# Reading the interface between a nanobody and lactoylglutathione lyase

Our target was lactoylglutathione lyase from Chloroflexota. The site lay mostly on its strands, where methionines and aromatic residues sat near a glutamate, with loops around the edges.

Here is the target: MSKRNVVHVEIPAANVDAAAKFYQGLFGWKIQPVPEMNYTMWEAADGTGGGIPEVNADNPAGQVLVYIASDDIEADLKKVEQLGGKVLHPKTEIPGMGWFGILKDPTGNVLGLYTSMNPDFNK

And here is the starting nanobody: QLQLVESGGGLVQAGGSLRLSCTASGFTFYMGWFRQGPGKEREFVASIDFVFGRTNYADSVKGRFTISRDNAKNTLYLQMNSLKSEDTAVYYCAATPDFFRRGPTAASQFNYWGKGTRVTVSS

Co-folded model of the target and the binder:
């Protein structure tokens, strides 16, 4: 099993630039658009980080999405159903990087799972 | 396949300086330098994040080597000052598409490698 650590946090925003200015001002995060991915990334001083996606069906307003490291997303998603949760997004490839999946726990919280194609990602 | 081409190696006297370059054929999140001295295993030298610019250095080179980048040219640099005979090695450029990791320092964490450029420091 992986370390089951948090590896990415997405904070959706209707206005990504406004959210970036807010968190830069509040927490001093480094926040950088990555044009190659059409995605804005943020990072704290200790290396904790994530993204600021535009609000969409997968990243609705008010839903901060925490991604947990997984060695086997499909096995984890089967176990989600066995434990009373729901699979919101099956194992899906992020070309060149890895795979993700999205779950809802029995109390209504939405979380992500991530596996890197780099075998040493979470060491 | 991401391609990495190093340049800038050569012969230099102890106490001198040398600048290495590595051009990548496309975008990557992390690049770094490793080196392999005669009869030794490949060791980490320095790495840099191509999104946030955060750097890591091996203790043996801190204060003497400076890693930097030019995102527009997909080019990695290593400025080597105060060179010592123990810095003699083949220097390898490396890259990883690791989206969720910070500061990779082990060779197994890098997926793409250049062919290397030789640095010889004479006393």
């Amino acid at each position: 099993m992986s370390k089951r650590n948090v590896v990415h946090v997405e904070i959706p925003a209707a206005n990504v630039d406004a959210a970036a200015k807010f968190y830069q001002g509040l927490f001093g995060w480094k926040i950088q658009p990555v044009p190659e991915m059409n995605y804005t990334m943020w990072e704290a001083a200790d290396g904790t980080g994530g993204g600021i996606p535009e609000v969409n069906a997968d990243n609705p307003a008010g839903q901060v999405l925490v991604y947990i490291a997984s060695d086997d997303i499909e096995a984890d998603l089967k176990k989600v159903e066995q434990l009373g949760g729901k699979v919101l997004h099956p194992k899906t490839e992020i070309p060149g990087m890895g795979w993700f999946g999205i779950l809802k726990d029995p109390t209504g919280n939405v979380l992500g799972l991530y596996t890197s194609m780099n075998p040493d990602f979470n060491k | 396949q991401l391609q990495l081409v190093e340049s800038g190696g050569g012969l230099v006297q102890a106490g001198g300086s040398l600048r290495l370059s590595c051009t990548a054929s496309g975008f990557t999140f992390y690049m770094g330098w490793f080196r392999q001295g005669p009869g030794k295993e490949r060791e980490f030298v320095a790495s840099i994040d191509f999104v946030f610019g955060r750097t890591n250095y091996a203790d043996s080179v801190k204060g003497r080597f400076t890693i930097s980048r030019d995102n527009a040219k997909n080019t990695l640099y290593l400025q080597m000052n105060s060179l010592k005979s123990e810095d003699t090695a083949v220097y390898y450029c490396a890259a990883t598409p690791d989206f969720f990791r910070r500061g990779p320092t082990a060779a197994s964490q890098f997926n793409y490698w250049g062919k290397g450029t030789r640095v010889t420091v004479s006393s």

Numbering is sequential along each chain, without an antibody scheme. Every effect you will see rests on how a structure prediction rated the interface, so structures and outcomes alike were computed rather than measured. Each variant was built on the best design so far and compared with it, and I will call that design the reference.

## Around the target's M41 and E43

Let us begin with F52Y, in the binder's CDR2 loop. F52 lay against the target's K30, Q32, M41, W42 and E43, with a backbone hydrogen bond to K30. The variant ranked lower. It could not be placed reliably, so a lack of room for the added hydroxyl is only a guess.

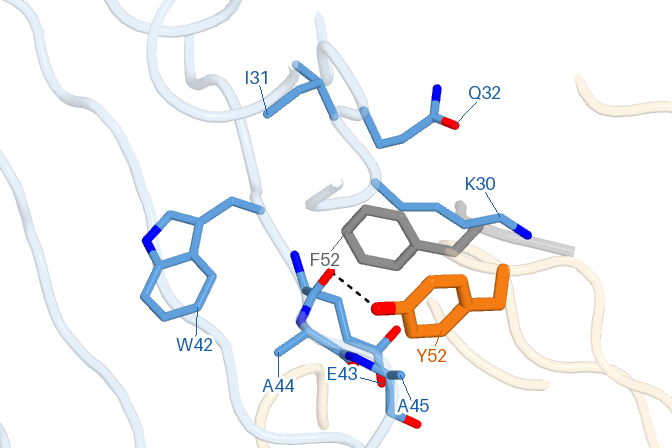
F52Y near the target's K30, Q32, W42 and E43, with the old side chain gray, the new one orange and target residues blue. These views use one predicted model apiece and draw its polar contacts as dashes; only those that persist from model to model count as bonds in the text.

R102L, in CDR3, replaced an arginine that formed a salt bridge with the target's E43 and rested on G47. Predicted affinity decreased. The binding geometry was uncertain, but leucine probably could not replace arginine's reach and polar tip.

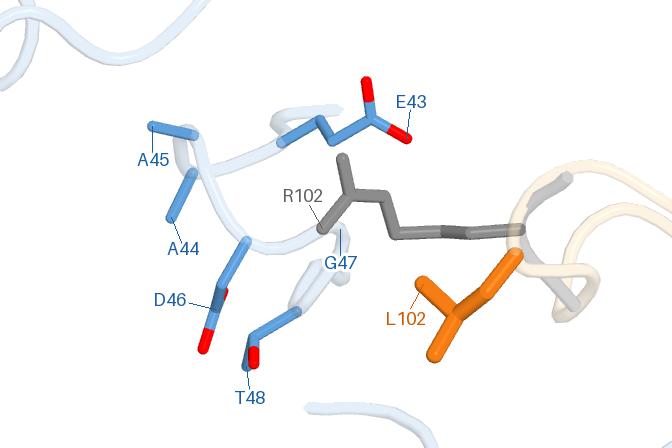
R102L beside the target's stretch from E43 to T48.

Back in CDR2, V51N changed a valine nestled among the target's Q32, V34 and M41. This edit was predicted to be damaging. Again no dependable arrangement emerged, though an amide would plausibly be a poor partner for the greasy V34 and M41.

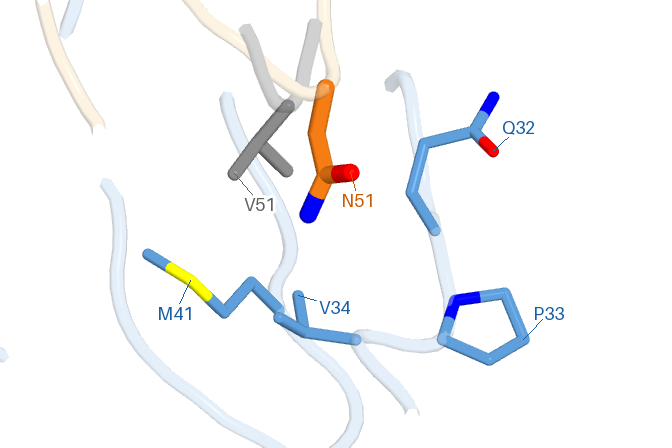
V51N overlaid on the reference's pose, with the target's Q32, P33, V34 and M41.

F99I exchanged a ring for a branched side chain in CDR3, where F99 touched the target's H8, M41 and M97. The modelled interface improved greatly, and this variant became the reference. Isoleucine kept those partners and added M37 and Y39. Next door, the binder's D98 gained packing and a hydrogen bond with the target's Y114, while F52 reached the target's I31. The smaller side chain probably let the loop settle more snugly into this methionine-rich patch.

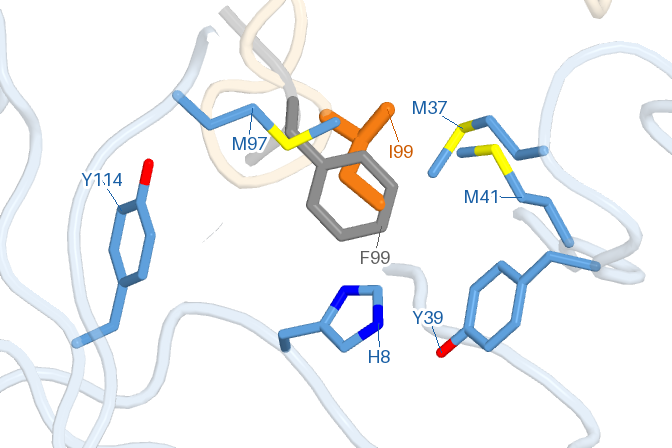
F99I among the target's H8, M37, Y39, M41 and M97.

## The N118 loop and the methionine patch

Toward the end of CDR3, N111D put a charge on a residue that only grazed the target's M117 and N118. Predicted affinity increased, so the edit joined F99I in the reference. D111 formed a hydrogen bond with N118, perhaps because a carboxylate is a stronger acceptor than an amide. The binder's R54 also came to rest against the target's E43.

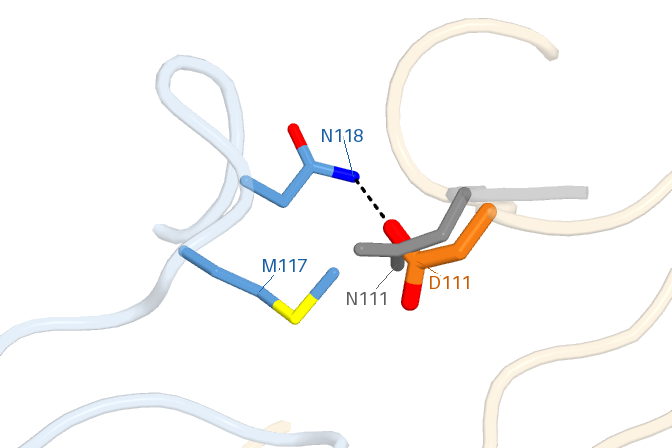
N111D next to the target's M117 and N118.

I99P revisited the isoleucine seated against the target's H8, M37, Y39, M41 and M97. The variant ranked far lower. Proline held on to M41 and M97 alone, and the binder's F27 and V51 lost the target's M37 and Q32, respectively. Despite some new packing elsewhere, proline was probably too short to fill the patch, and may have constrained the loop.

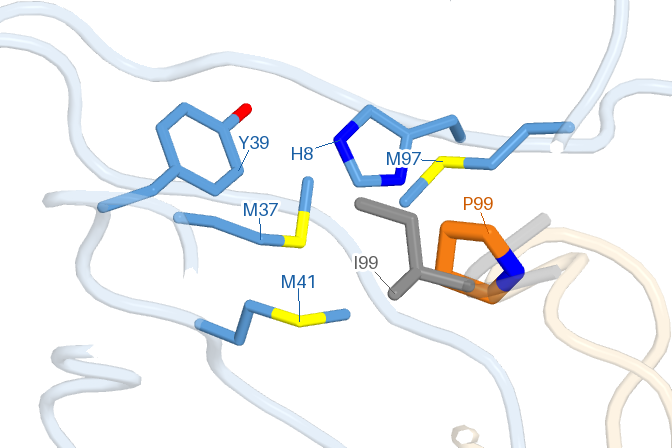
I99P with the target's H8, M37, Y39, M41 and M97.

In CDR1, F29N removed a ring that leaned on the target's M41. The edit was predicted to be tolerated, with essentially no change in rank, and the reference kept F29. Asparagine hardly reached M41, which suggests that this contact had contributed little.

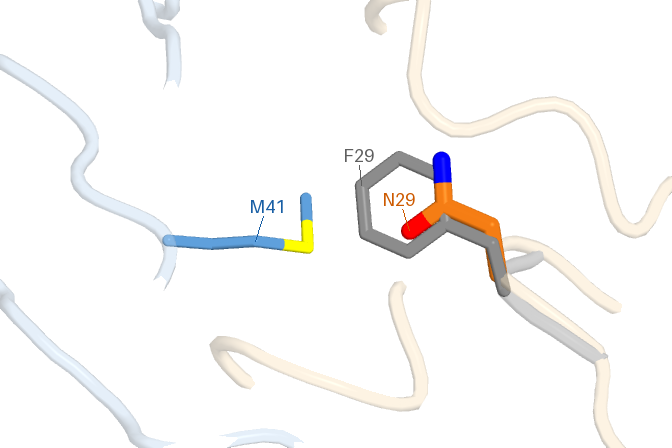
F29N beside the target's M41.

Its neighbour was trimmed by Y30A, which removed a tyrosine in only glancing contact with the target's E43. The modelled interface deteriorated. Alanine made no lasting contact, and the binder's F52, R54 and F100 lost packing against the target's I31, E43 and M97, respectively. Tyrosine may have supported the surrounding loops, since its own contact hardly explains the result.

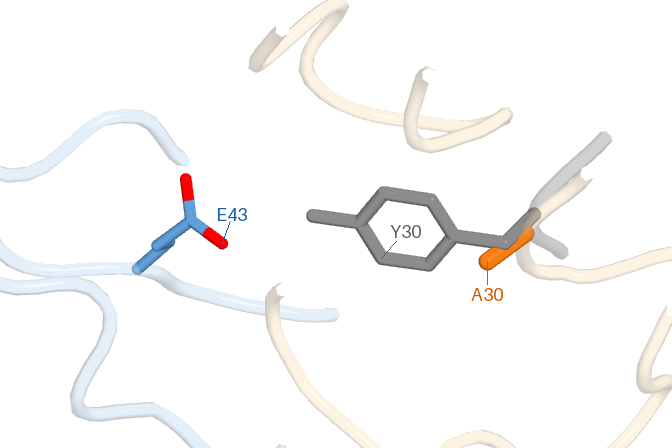
Y30A near the target's E43.

## From the aromatic patch to the edges of the site

F100L altered a CDR3 ring surrounded by the target's H8, Y67, I94, M97, Y114 and F121. Predicted affinity decreased sharply. Leucine picked up V7 but lost Y67, I94 and M97, and the binder's I99 slipped off the target's H8 and M37. This aromatic-lined hollow apparently needed a broad, flat side chain.

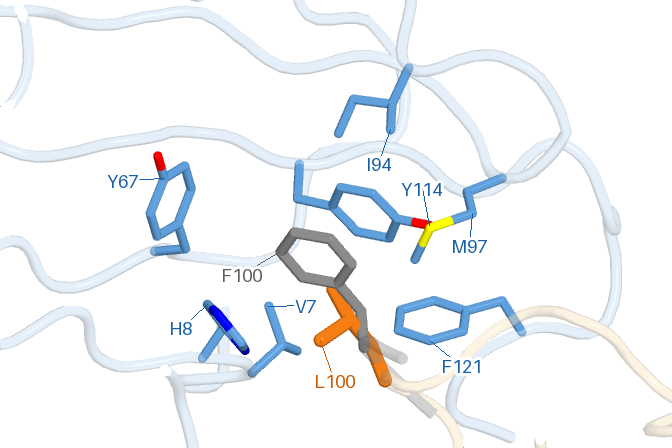
F100L amid the target's H8, Y67, I94, M97, Y114 and F121.

Further along CDR3, S108G removed a serine side chain that touched and hydrogen-bonded to the target's D120. The residue also made a backbone hydrogen bond with N118. The variant ranked about level and was not carried forward. Glycine kept the N118 bond while losing D120, so the hydroxyl seemed dispensable.

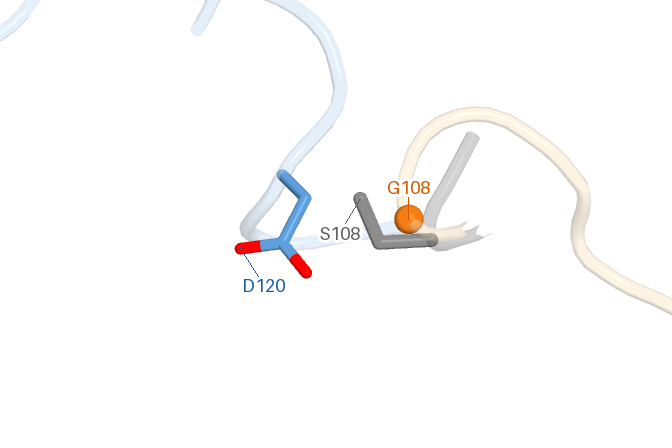
S108G beside the target's D120.

With V51P we returned to the CDR2 valine, which by now rested on the target's Q32 and V34. This variant was predicted to bind much worse. Proline retained only V34, although the binder's R102 gained a hydrogen bond to the target's H8. Together with V51N, this suggested a need for a nonpolar side chain without proline's backbone restrictions.

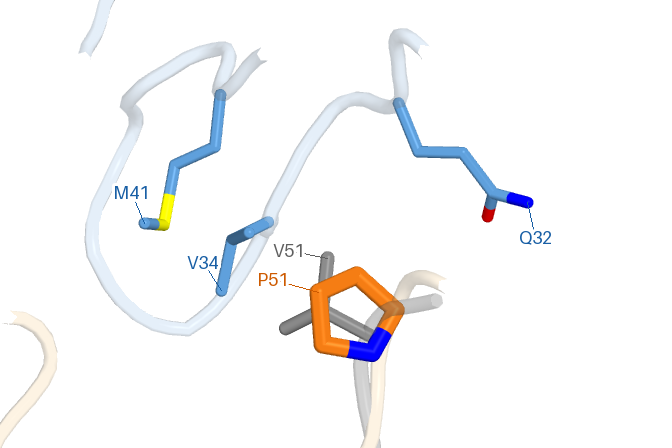
V51P facing the target's Q32, V34 and M41.

F100I put isoleucine in place of the ring that contacted the target's H8, Y67, I94, M97, Y114 and F121. The modelled interface deteriorated severely. Isoleucine touched just V7, H8 and Y114. Like leucine, it missed Y67, I94 and M97, so hydrophobicity alone appeared insufficient. Notice that the same substitution had opposite effects at the adjacent binder positions 99 and 100.

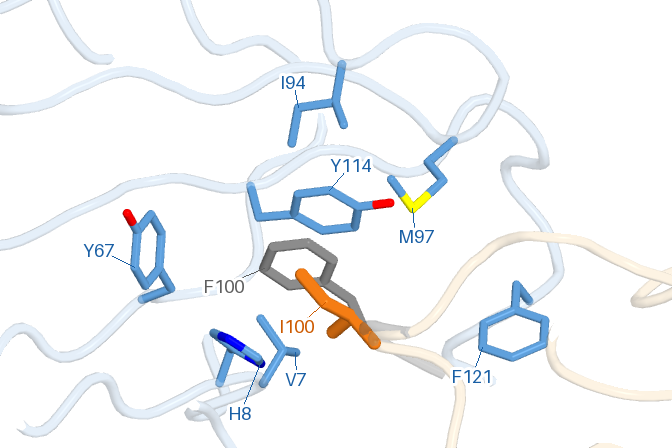
F100I with the target's V7, H8, Y67, I94, M97, Y114 and F121.

## The target's E43 and nearby glycines

R102Y replaced an arginine that, in this reference, lay against the target's G49. The variant ranked lower. Tyrosine rested on G47 instead. As leucine had also been unfavourable, a long, flexible, positive side chain seemed better suited to this acidic, glycine-rich stretch.

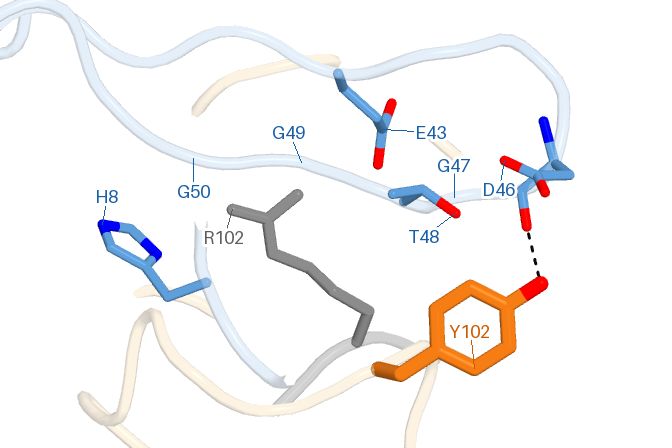
R102Y near the target's H8, E43 and D46 through G50.

D49N neutralized a CDR2 aspartate whose negative charge sat close to that of the target's E43. The edit was predicted to be advantageous and entered the reference. Asparagine merely brushed E43, and the binder's F52, R54 and F100 each lost some packing. Relief of charge repulsion was therefore the likeliest explanation.

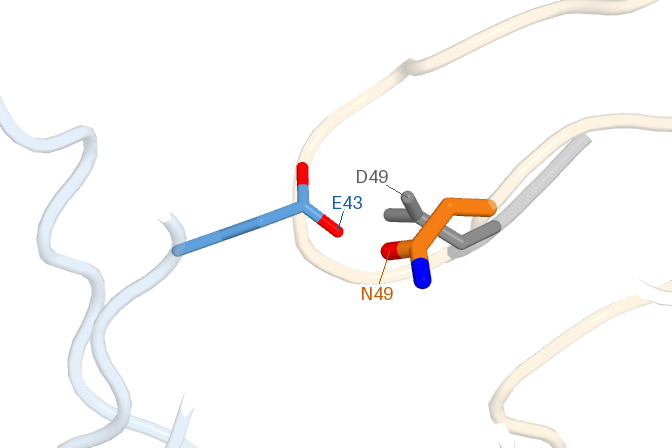
D49N opposite the target's E43.

Y30N placed a small amide where the CDR1 tyrosine skimmed the target's E43. The variant was predicted to bind worse. Asparagine found no consistent partner, and the binder's R102 traded hydrogen bonds to the backbone of the target's G47 and G49 for a salt bridge with E43. As with alanine, losing the ring may have shifted neighbouring side chains.

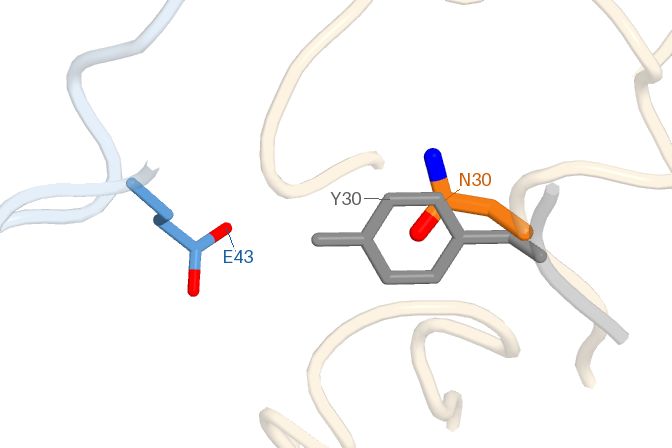
Y30N alongside the target's E43.

## What this target wants from a binder

The best design overall carried D49N/F99I/N111D. It ranked far higher than the start, and its interface was predicted with confidence.

Here is its sequence: QLQLVESGGGLVQAGGSLRLSCTASGFTFYMGWFRQGPGKEREFVASINFVFGRTNYADSVKGRFTISRDNAKNTLYLQMNSLKSEDTAVYYCAATPDIFRRGPTAASQFDYWGKGTRVTVSS

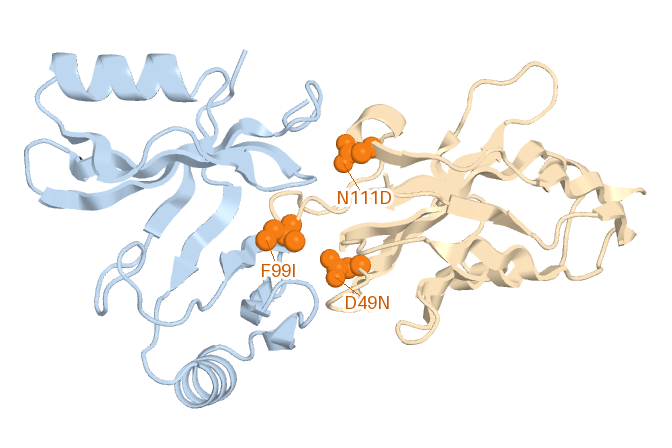
The whole final complex, with the target pale blue, the binder pale orange and the side chains of D49N/F99I/N111D as orange spheres.

So what should you take away? The predictions favored closely fitted hydrophobic side chains in CDR3. Binder position 99 did best with isoleucine, against the target's M37, Y39, M41 and M97. Position 100 did best with phenylalanine, spanning the target's H8, Y67, I94, Y114 and F121. In CDR2, they favored V51 against the target's Q32 and V34, and a ring without a hydroxyl at 52.

Around that core, the preferred binder had a neutral residue at 49 near the target's E43, arginine at 102 to bond with the backbone of the target's G47 and G49, and aspartate at 111 for the target's N118. The binder's Y30 was worth keeping despite its scant contact, whereas F29 and S108 each tolerated the edit tried.

By these predictions, you should avoid proline at binder positions 51 and 99, asparagine at 51, leucine or isoleucine at 100, leucine or tyrosine at 102, small residues at 30, and a negative charge at 49.